Researcher: The target is the bacterial protein YHS: MSIKKIVFGLIASVFFSAAANAGSADHSAPAVQGYDVVSYHIEKRPAKGNGHYVATHNGATYLFSSEENLSEFKKSPEKYAPAYNGYCAFGVSVGKKFIGDPEVWRIVEGKLYLNLDANIQSEWLKDVPGKIKEADKNWKRIASKSPESL

The starting minibinder is: SLTPEEVWERSQKLADRLRAEFSKGDTKNQREALKLVSNIEELVAGRADPRRVAFYLLVFYPVFGKN

Here is the predicted structure of the unmutated complex.
Amino acid sequence: MSIKKIVFGLIASVFFSAAANAGSADHSAPAVQGYDVVSYHIEKRPAKGNGHYVATHNGATYLFSSEENLSEFKKSPEKYAPAYNGYCAFGVSVGKKFIGDPEVWRIVEGKLYLNLDANIQSEWLKDVPGKIKEADKNWKRIASKSPESL
Amino acid sequence: SLTPEEVWERSQKLADRLRAEFSKGDTKNQREALKLVSNIEELVAGRADPRRVAFYLLVFYPVFGKN
């Protein structure tokens, strides 16, 4: 059997299982695993938030590392909310949802993007504009779907 | 559908075959394919989620088509 057939067989066997059970996660878990989404923009680094500095936006709970970052978020929540609700930007570009790693990030034209891991980010970086264009298109279709259904 | 153990086993066998195939020479494409093989081997050794393994195959599939 050719290598291509083996590869496609593995991909299909994992992603084409029985019809996915619809189920949306509760909004009780903090966005970006509790990392401060403002810190990426202003301090140019990931920082863990804490329960003293909390805001909600579009049904998601955000934690911040300081009162200053919390205040900044409240001024412009859409500016600081991560692309694709914090899912891996490469994953979304191929119609899949994988939770992004808060430590694997990039700001592109003022927007926070996460990736599954450094190896996936390395591939994503080879064509960021193309990947974002495809992910934006796919997001319209998959935003409301569970990761398991995809 | 496959169990997680079956996915890891088949992914390791695929990695073994890919390594044998792409170690026959030293072209740029062969070296790139061997990097992917190493990534798959690490995922299997770590018992990574089968969906993550399949995602890697999906992302890096074009490497196999460059031969």
């Amino acid at each position: 059997m050719s290598i291509k057939k083996i590869v496609f067989g593995l991909i299909a066997s994992v992603f084409f299982s029985a019809a996915a059970n619809a189920g949306s996660a509760d909004h009780s878990a903090p966005a970006v695993q509790g990392y401060d989404v403002v810190s990426y923009h202003i301090e140019k680094r990931p920082a863990k938030g804490n329960g003293h500095y909390v805001a909600t936006h579009n049904g998601a709970t955000y934690l911040f590392s300081s009162e200053e970052n919390l205040s900044e978020f409240k001024k412009s929540p859409e500016k600081y909310a991560p692309a694709y609700n914090g899912y891996c930007a490469f994953g979304v570009s191929v119609g899949k949802k994988f939770i992004g790693d808060p430590e694997v990030w990039r700001i592109v034209e003022g927007k926070l993007y996460l990736n599954l891991d450094a190896n996936i980010q390395s591939e994503w970086l080879k064509d960021v504009p193309g990947k974002i264009k495809e992910a934006d298109k796919n997001w319209k279709r998959i935003a409301s779907k569970s990761p398991e259904s995809l | 559908s496959l169990t997680p153990e079956e996915v890891w086993e088949r992914s390791q066998k695929l990695a073994d075959r890919l390594r044998a195939e792409f170690s026959k020479g030293d072209t740029k494409n062969q070296r790139e394919a061997l990097k992917l093989v190493s990534n798959i081997e690490e995922l299997v050794a770590g018992r990574a989620d089968p969906r993550r393994v399949a995602f890697y195959l999906l992302v890096f599939y074009p490497v196999f088509g460059k031969n």

Modeller: Every structure and binding effect described here is computed, not measured.

Researcher: With the starting binder as the template, what does R to Y at position 17 do?

Modeller: Predicted binding stays about the same, so the template is unchanged. In the binder's first helix, R17 hydrogen-bonds to the backbone of target M1 and rests against target I6. The tyrosine gives up both and lies against target I3, which may be an even trade.

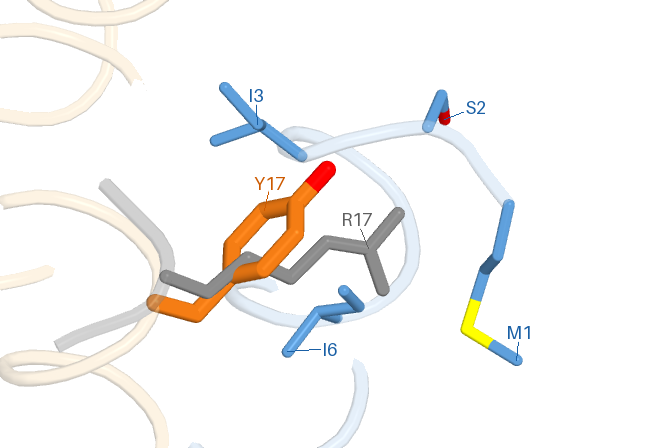
R to Y at position 17, with the old side chain gray, the new one orange, and target M1, S2, I3 and I6 blue. The close-ups each come from a single predicted structure, whose polar contacts are dashed; the description keeps to bonds found in a majority of the models.

Researcher: And R to M at position 17?

Modeller: That is expected to hurt, and R17 stays. Methionine loses the arginine's contacts without finding a steady replacement. The pose also shifts: some contacts form elsewhere, but binder V7 and R51 leave target V14, and binder L14 leaves target V7.

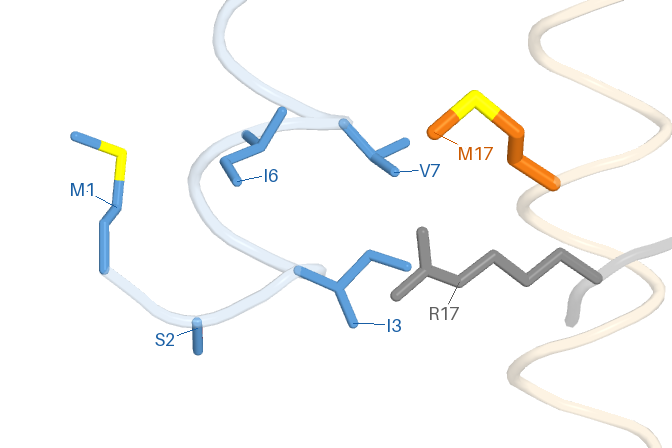
R to M at position 17, near target M1, I3, I6 and V7.

Researcher: The next step pairs F to V at position 60 with F to Y at position 64.

Modeller: The modelled interaction gets stronger, and both edits enter the template. In the binder's third helix, V60 loses the contact F60 has with target E123. Position 64 moves away from target V7, and its tyrosine hydrogen-bonds to target E123 and K126. A hydroxyl plausibly suits these charged partners, though neither edit is tested alone. Binder L36 and N39 also gain contacts with target E123 and N119, respectively.

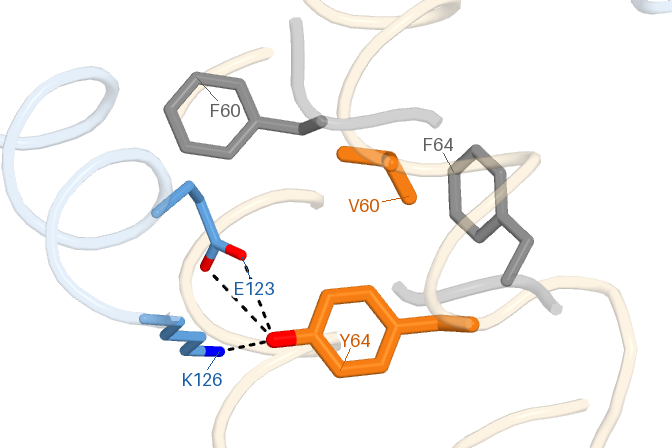
F to V at position 60 and F to Y at position 64, near target E123 and K126, with the old binder overlaid on the new pose.

Researcher: What about E to D at position 32?

Modeller: This variant is more likely to bind, by the model, and becomes the template. Either acid forms a salt bridge from the binder's second helix to target K126. The shorter aspartate may hold it with less flexibility, but binder K28 also comes near that same positive charge, so the contacts don't clearly explain the gain.

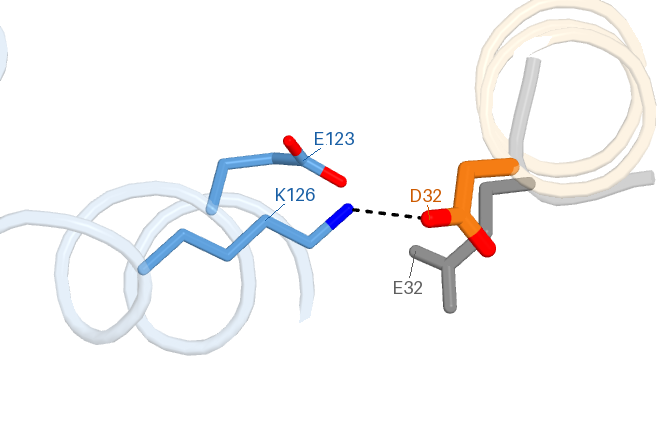
E to D at position 32, beside target E123 and K126.

Researcher: How does A to M at position 54 fare?

Modeller: It is predicted to diminish binding sharply, so the alanine stays. On the binder's third helix, A54 sits against target V14 and F15. Methionine reaches target L10 and keeps V14 but loses F15, while binder R51 comes off target V14. The surroundings are hydrophobic, so size seems a likelier problem than polarity.

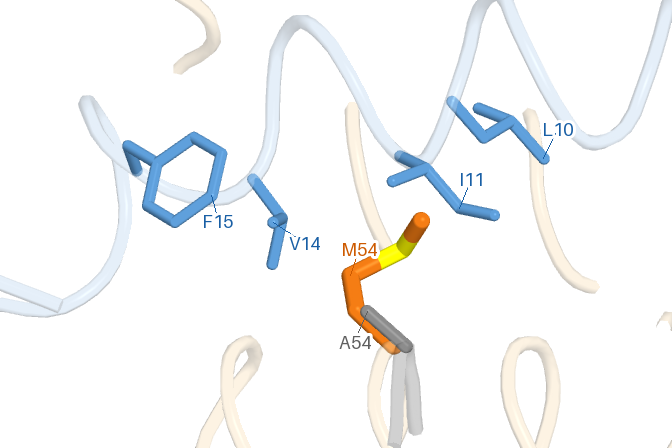
A to M at position 54, among target L10, I11, V14 and F15.

Researcher: And L to Y at position 58?

Modeller: The modelled interaction gets much weaker, and the template keeps L58. That third-helix leucine touches target I11, F15 and K96, whereas tyrosine retains only K96. Binder R52, F55 and L57 lose contacts too. The larger, polar-tipped ring probably cannot settle where leucine does.

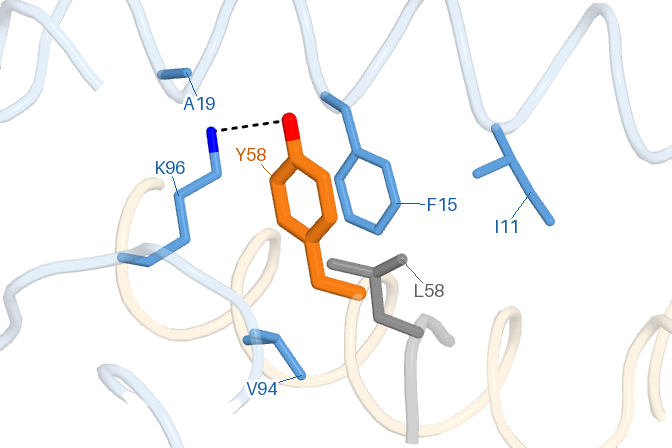
L to Y at position 58, with target I11, F15, V94 and K96.

Researcher: What happens with W to Y at position 8?

Modeller: The binder is less likely to bind, by the model, and the edit is dropped. Neither ring makes steady contact with the target from this first-helix position. Binder L57 loses its contact with target I11, but the contacts leave the cause unclear.

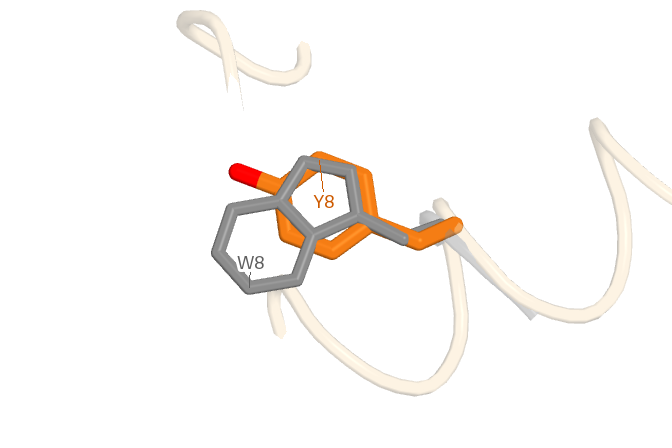
W to Y at position 8, with no target residue near enough to draw.

Researcher: What about A to L at position 54?

Modeller: It is expected to hurt badly, so A54 remains. Leucine touches target L10, I11 and V14 but, like methionine, loses F15. Binder R51 also loses its hydrogen bond to the backbone of target P147, and binder L57 parts from target L10. Both replacements suggest that bulk here stops the third helix from seating closely.

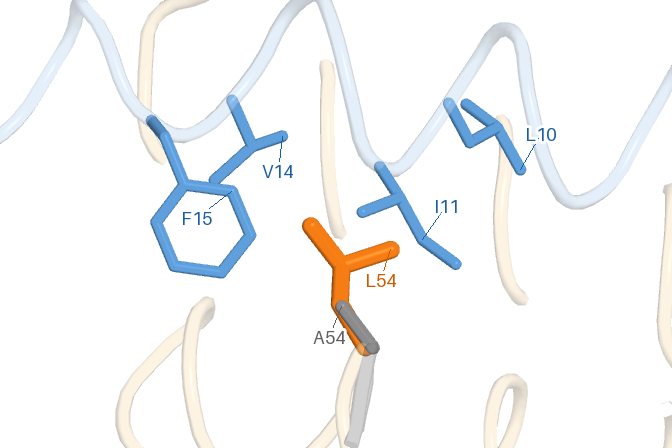
A to L at position 54, among target L10, I11, V14 and F15.

Researcher: This step combines L to F at position 14 and F to W at position 55.

Modeller: By the model, the pair is far less likely to bind, and neither edit is kept. In the template, L14 meets target I6 and V7, while F55 nestles among target C88, F90, G91, V94, F98, L116 and I120. The variant cannot be placed reliably, so its contacts are unknown. Either larger side chain could be crowding its site.

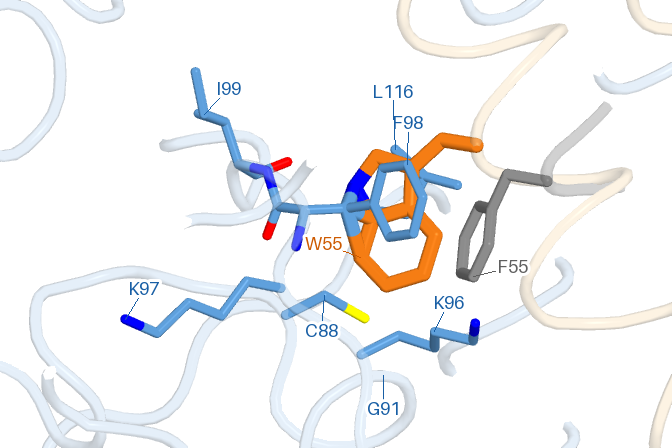
F to W at position 55, with target C88, G91, F98 and L116.

Researcher: And R to L at position 17?

Modeller: Predicted binding is essentially unchanged, as is the template. Leucine cannot make the arginine's hydrogen bond to target M1. It leans on target I3 instead, while binder L18 loses that same partner, so the contacts appear mostly redistributed.

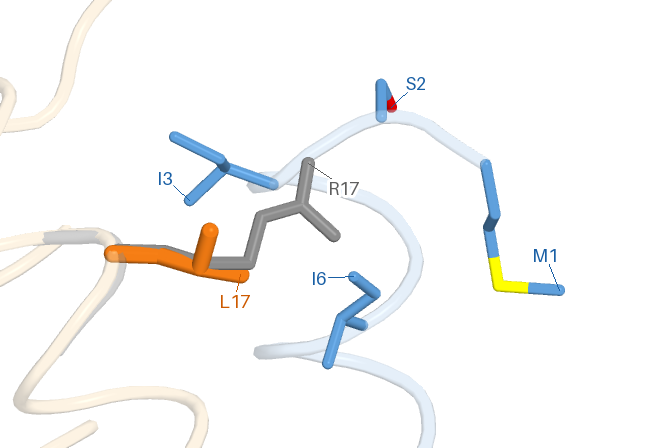
R to L at position 17, near target M1, S2, I3 and I6.

Researcher: What does V to M at position 59 do?

Modeller: It is predicted to diminish binding greatly, so V59 stays. From the third helix, valine touches target F90, I120 and E123. Methionine keeps F90 and I120 but loses E123, and binder N39 separates from target N119. A compact, branched side chain may fit better, though these modest changes hardly explain so large a drop.

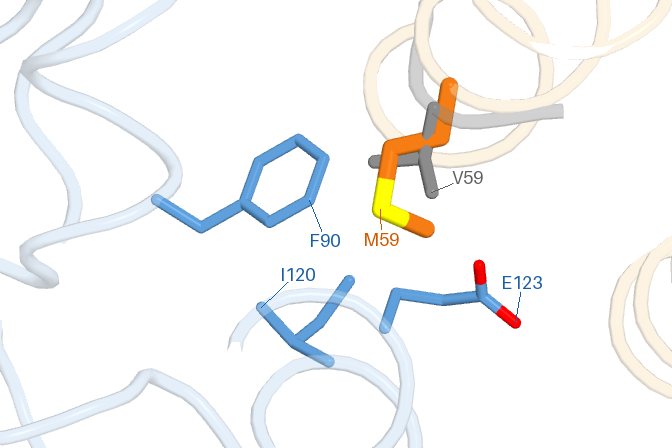
V to M at position 59, beside target F90, I120 and E123.

Researcher: How about R to W at position 51?

Modeller: The modelled interaction gets far weaker, and the template retains R51. This third-helix arginine lies along target V14, F15 and F98 and hydrogen-bonds to the backbone of target P147. Tryptophan keeps only F98 of these, turning toward target N21, A22 and L116. Binder R17 and L18 also lose contacts. Arginine's slim stem and polar tip seem to suit this site better than a broad ring.

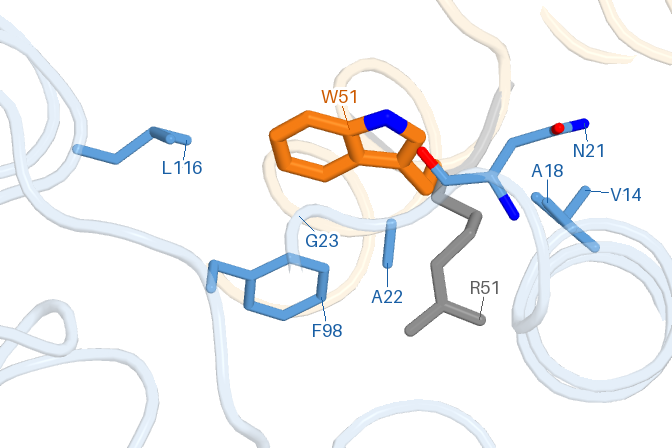
R to W at position 51, with target V14, N21, A22, F98 and L116.

Researcher: What comes of R to V at position 52 together with V to F at position 59?

Modeller: They are expected to hurt severely, and both are set aside. No trustworthy pose emerges. In the template, R52 touches target L116 and forms a salt bridge with target D117, a bridge valine cannot make. Phenylalanine may also overfill the space at binder position 59, but the two effects can't be separated.

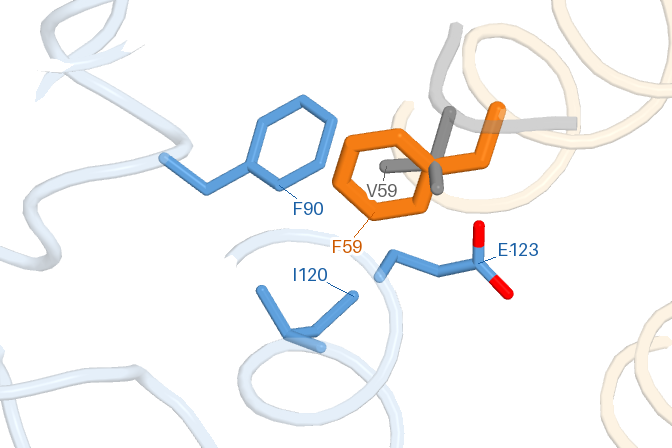
V to F at position 59, beside target F90, I120 and E123.

Researcher: And R to V at position 17 with F to D at position 55?

Modeller: That design is much less likely to bind, by the model, so the template stands. Its placement is too uncertain to read contacts from. Valine cannot replace the side-chain hydrogen bond to target M1, and aspartate brings a charge to the largely hydrophobic pocket around binder F55. The charge looks costlier, though that is an inference from chemistry.

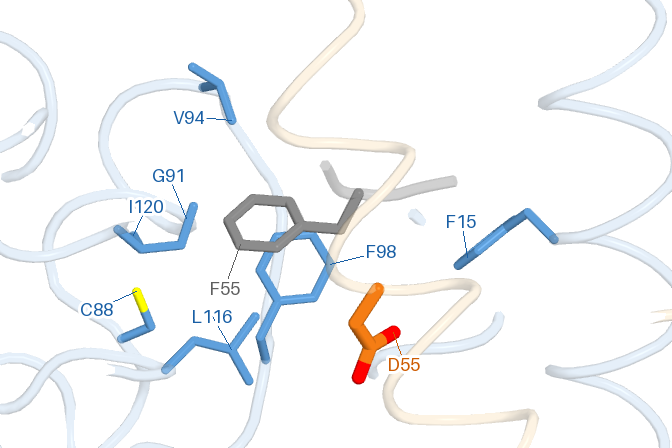
F to D at position 55, with target C88, V94, F98, L116 and I120.

Researcher: What about P to D at position 62?

Modeller: It is predicted to boost binding and joins the template. The proline, in the third helix, has no steady target contact. Aspartate touches target F90 and V94 and forms a salt bridge with target K131, while binder V63 gains target F90 and binder Y56 hydrogen-bonds to target N119. Some contacts lapse, including that of binder R17 with target M1. The charge pairing probably helps, and removing proline may also steady the helix.

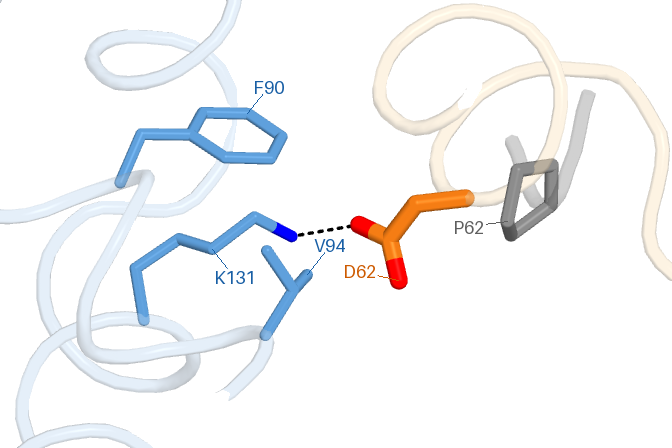
P to D at position 62, near target F90, V94 and K131.

Researcher: The next step pairs L to T at position 14 with G to L at position 65.

Modeller: Together they are expected to help, and the template takes both. In the first helix, T14 keeps target V7 but gives up target I6. In the third, L65 reaches target V7, where glycine has no steady contact. Leucine adds hydrophobic surface and favors a helix more than glycine does, but neither edit can be credited alone.

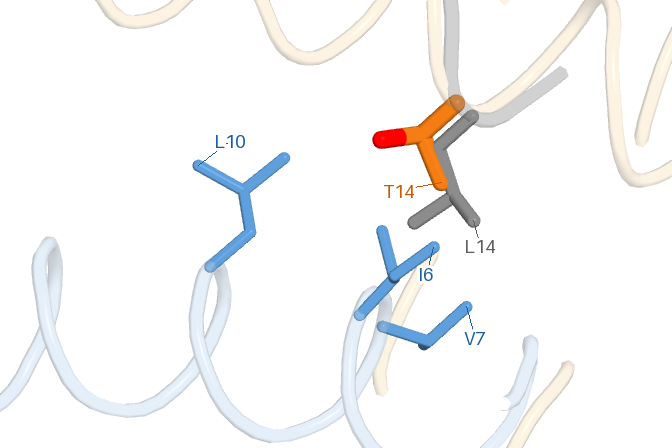
L to T at position 14, beside target I6, V7 and L10.

Researcher: How about R to L at position 17 with A to G at position 54?

Modeller: The modelled interaction holds about level, so neither is carried forward. Binder L17 keeps the arginine's contact with target I6 and adds I3. Binder G54 only grazes target I11, V14 and F15, whereas alanine rests against V14 and F15. A gain and a loss may cancel, or both edits may matter little.

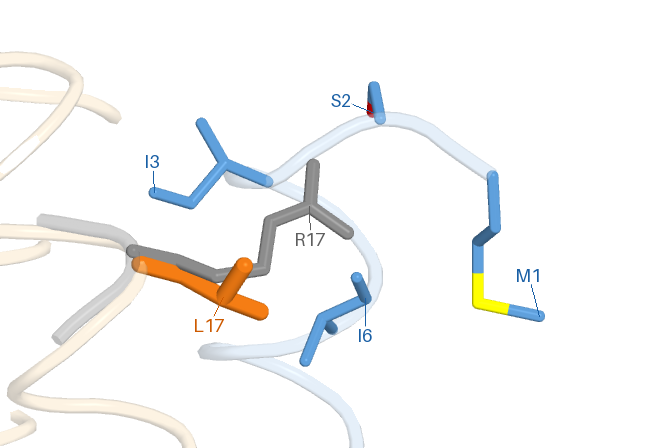
R to L at position 17, with target M1, S2, I3 and I6.

Researcher: And A to G at position 54 with Y to W at position 61?

Modeller: No clear change in binding is predicted, and the template stays. Glycine again makes only glancing contact. In the third helix, W61 keeps the tyrosine's contacts with target V7 and F8 and exchanges target K4 for I11, while the backbone of binder N67 hydrogen-bonds to K4. Either ring seems acceptable, at least in this pairing.

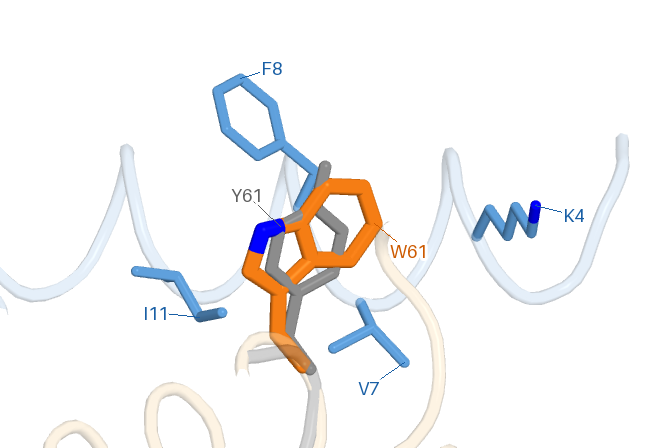
Y to W at position 61, among target K4, V7, F8 and I11.

Researcher: Which design ranks best overall?

Modeller: The current template, which carries T14, D32, V60, D62, Y64 and L65. By the model it is far more likely to bind than the start, and its interface is predicted with confidence. Its sequence is: SLTPEEVWERSQKTADRLRAEFSKGDTKNQRDALKLVSNIEELVAGRADPRRVAFYLLVVYDVYLKN

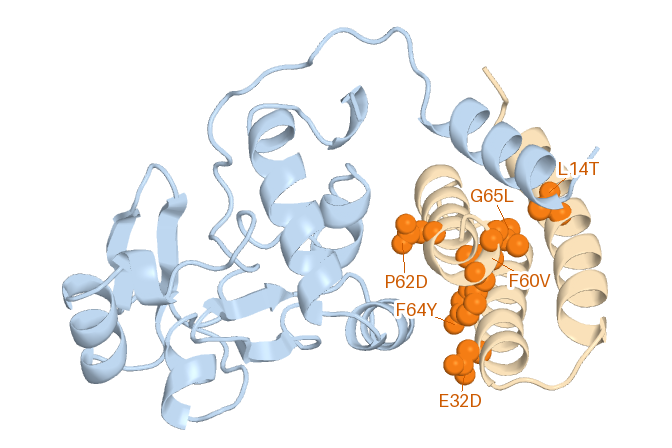
The whole final complex, with the target pale blue, the binder pale orange and side chains that differ from the start as orange spheres.

Researcher: So what does this target want from a binder?

Modeller: The predictions favor an interface carried by the binder's third helix, with a closely fitted hydrophobic center: a small residue at 54, phenylalanine at 55, leucine at 58 and compact valine at 59. Around it they favor matched polar groups, with binder R51 reaching the backbone of target P147, binder R52 pairing with target D117, binder D62 with target K131, binder D32 with target K126, and binder Y64 hydrogen-bonding to target E123 and K126. Binder Y61 and L65 cover target V7, though the support for R52, Y64 and L65 comes from paired edits. Binder position 17 accepts arginine, tyrosine or leucine, but methionine fares worse. The predictions argue against replacing binder W8 with tyrosine or R51 with tryptophan, against extra bulk at 54, 58 or 59 and, less certainly, against a larger ring or a charge at 55.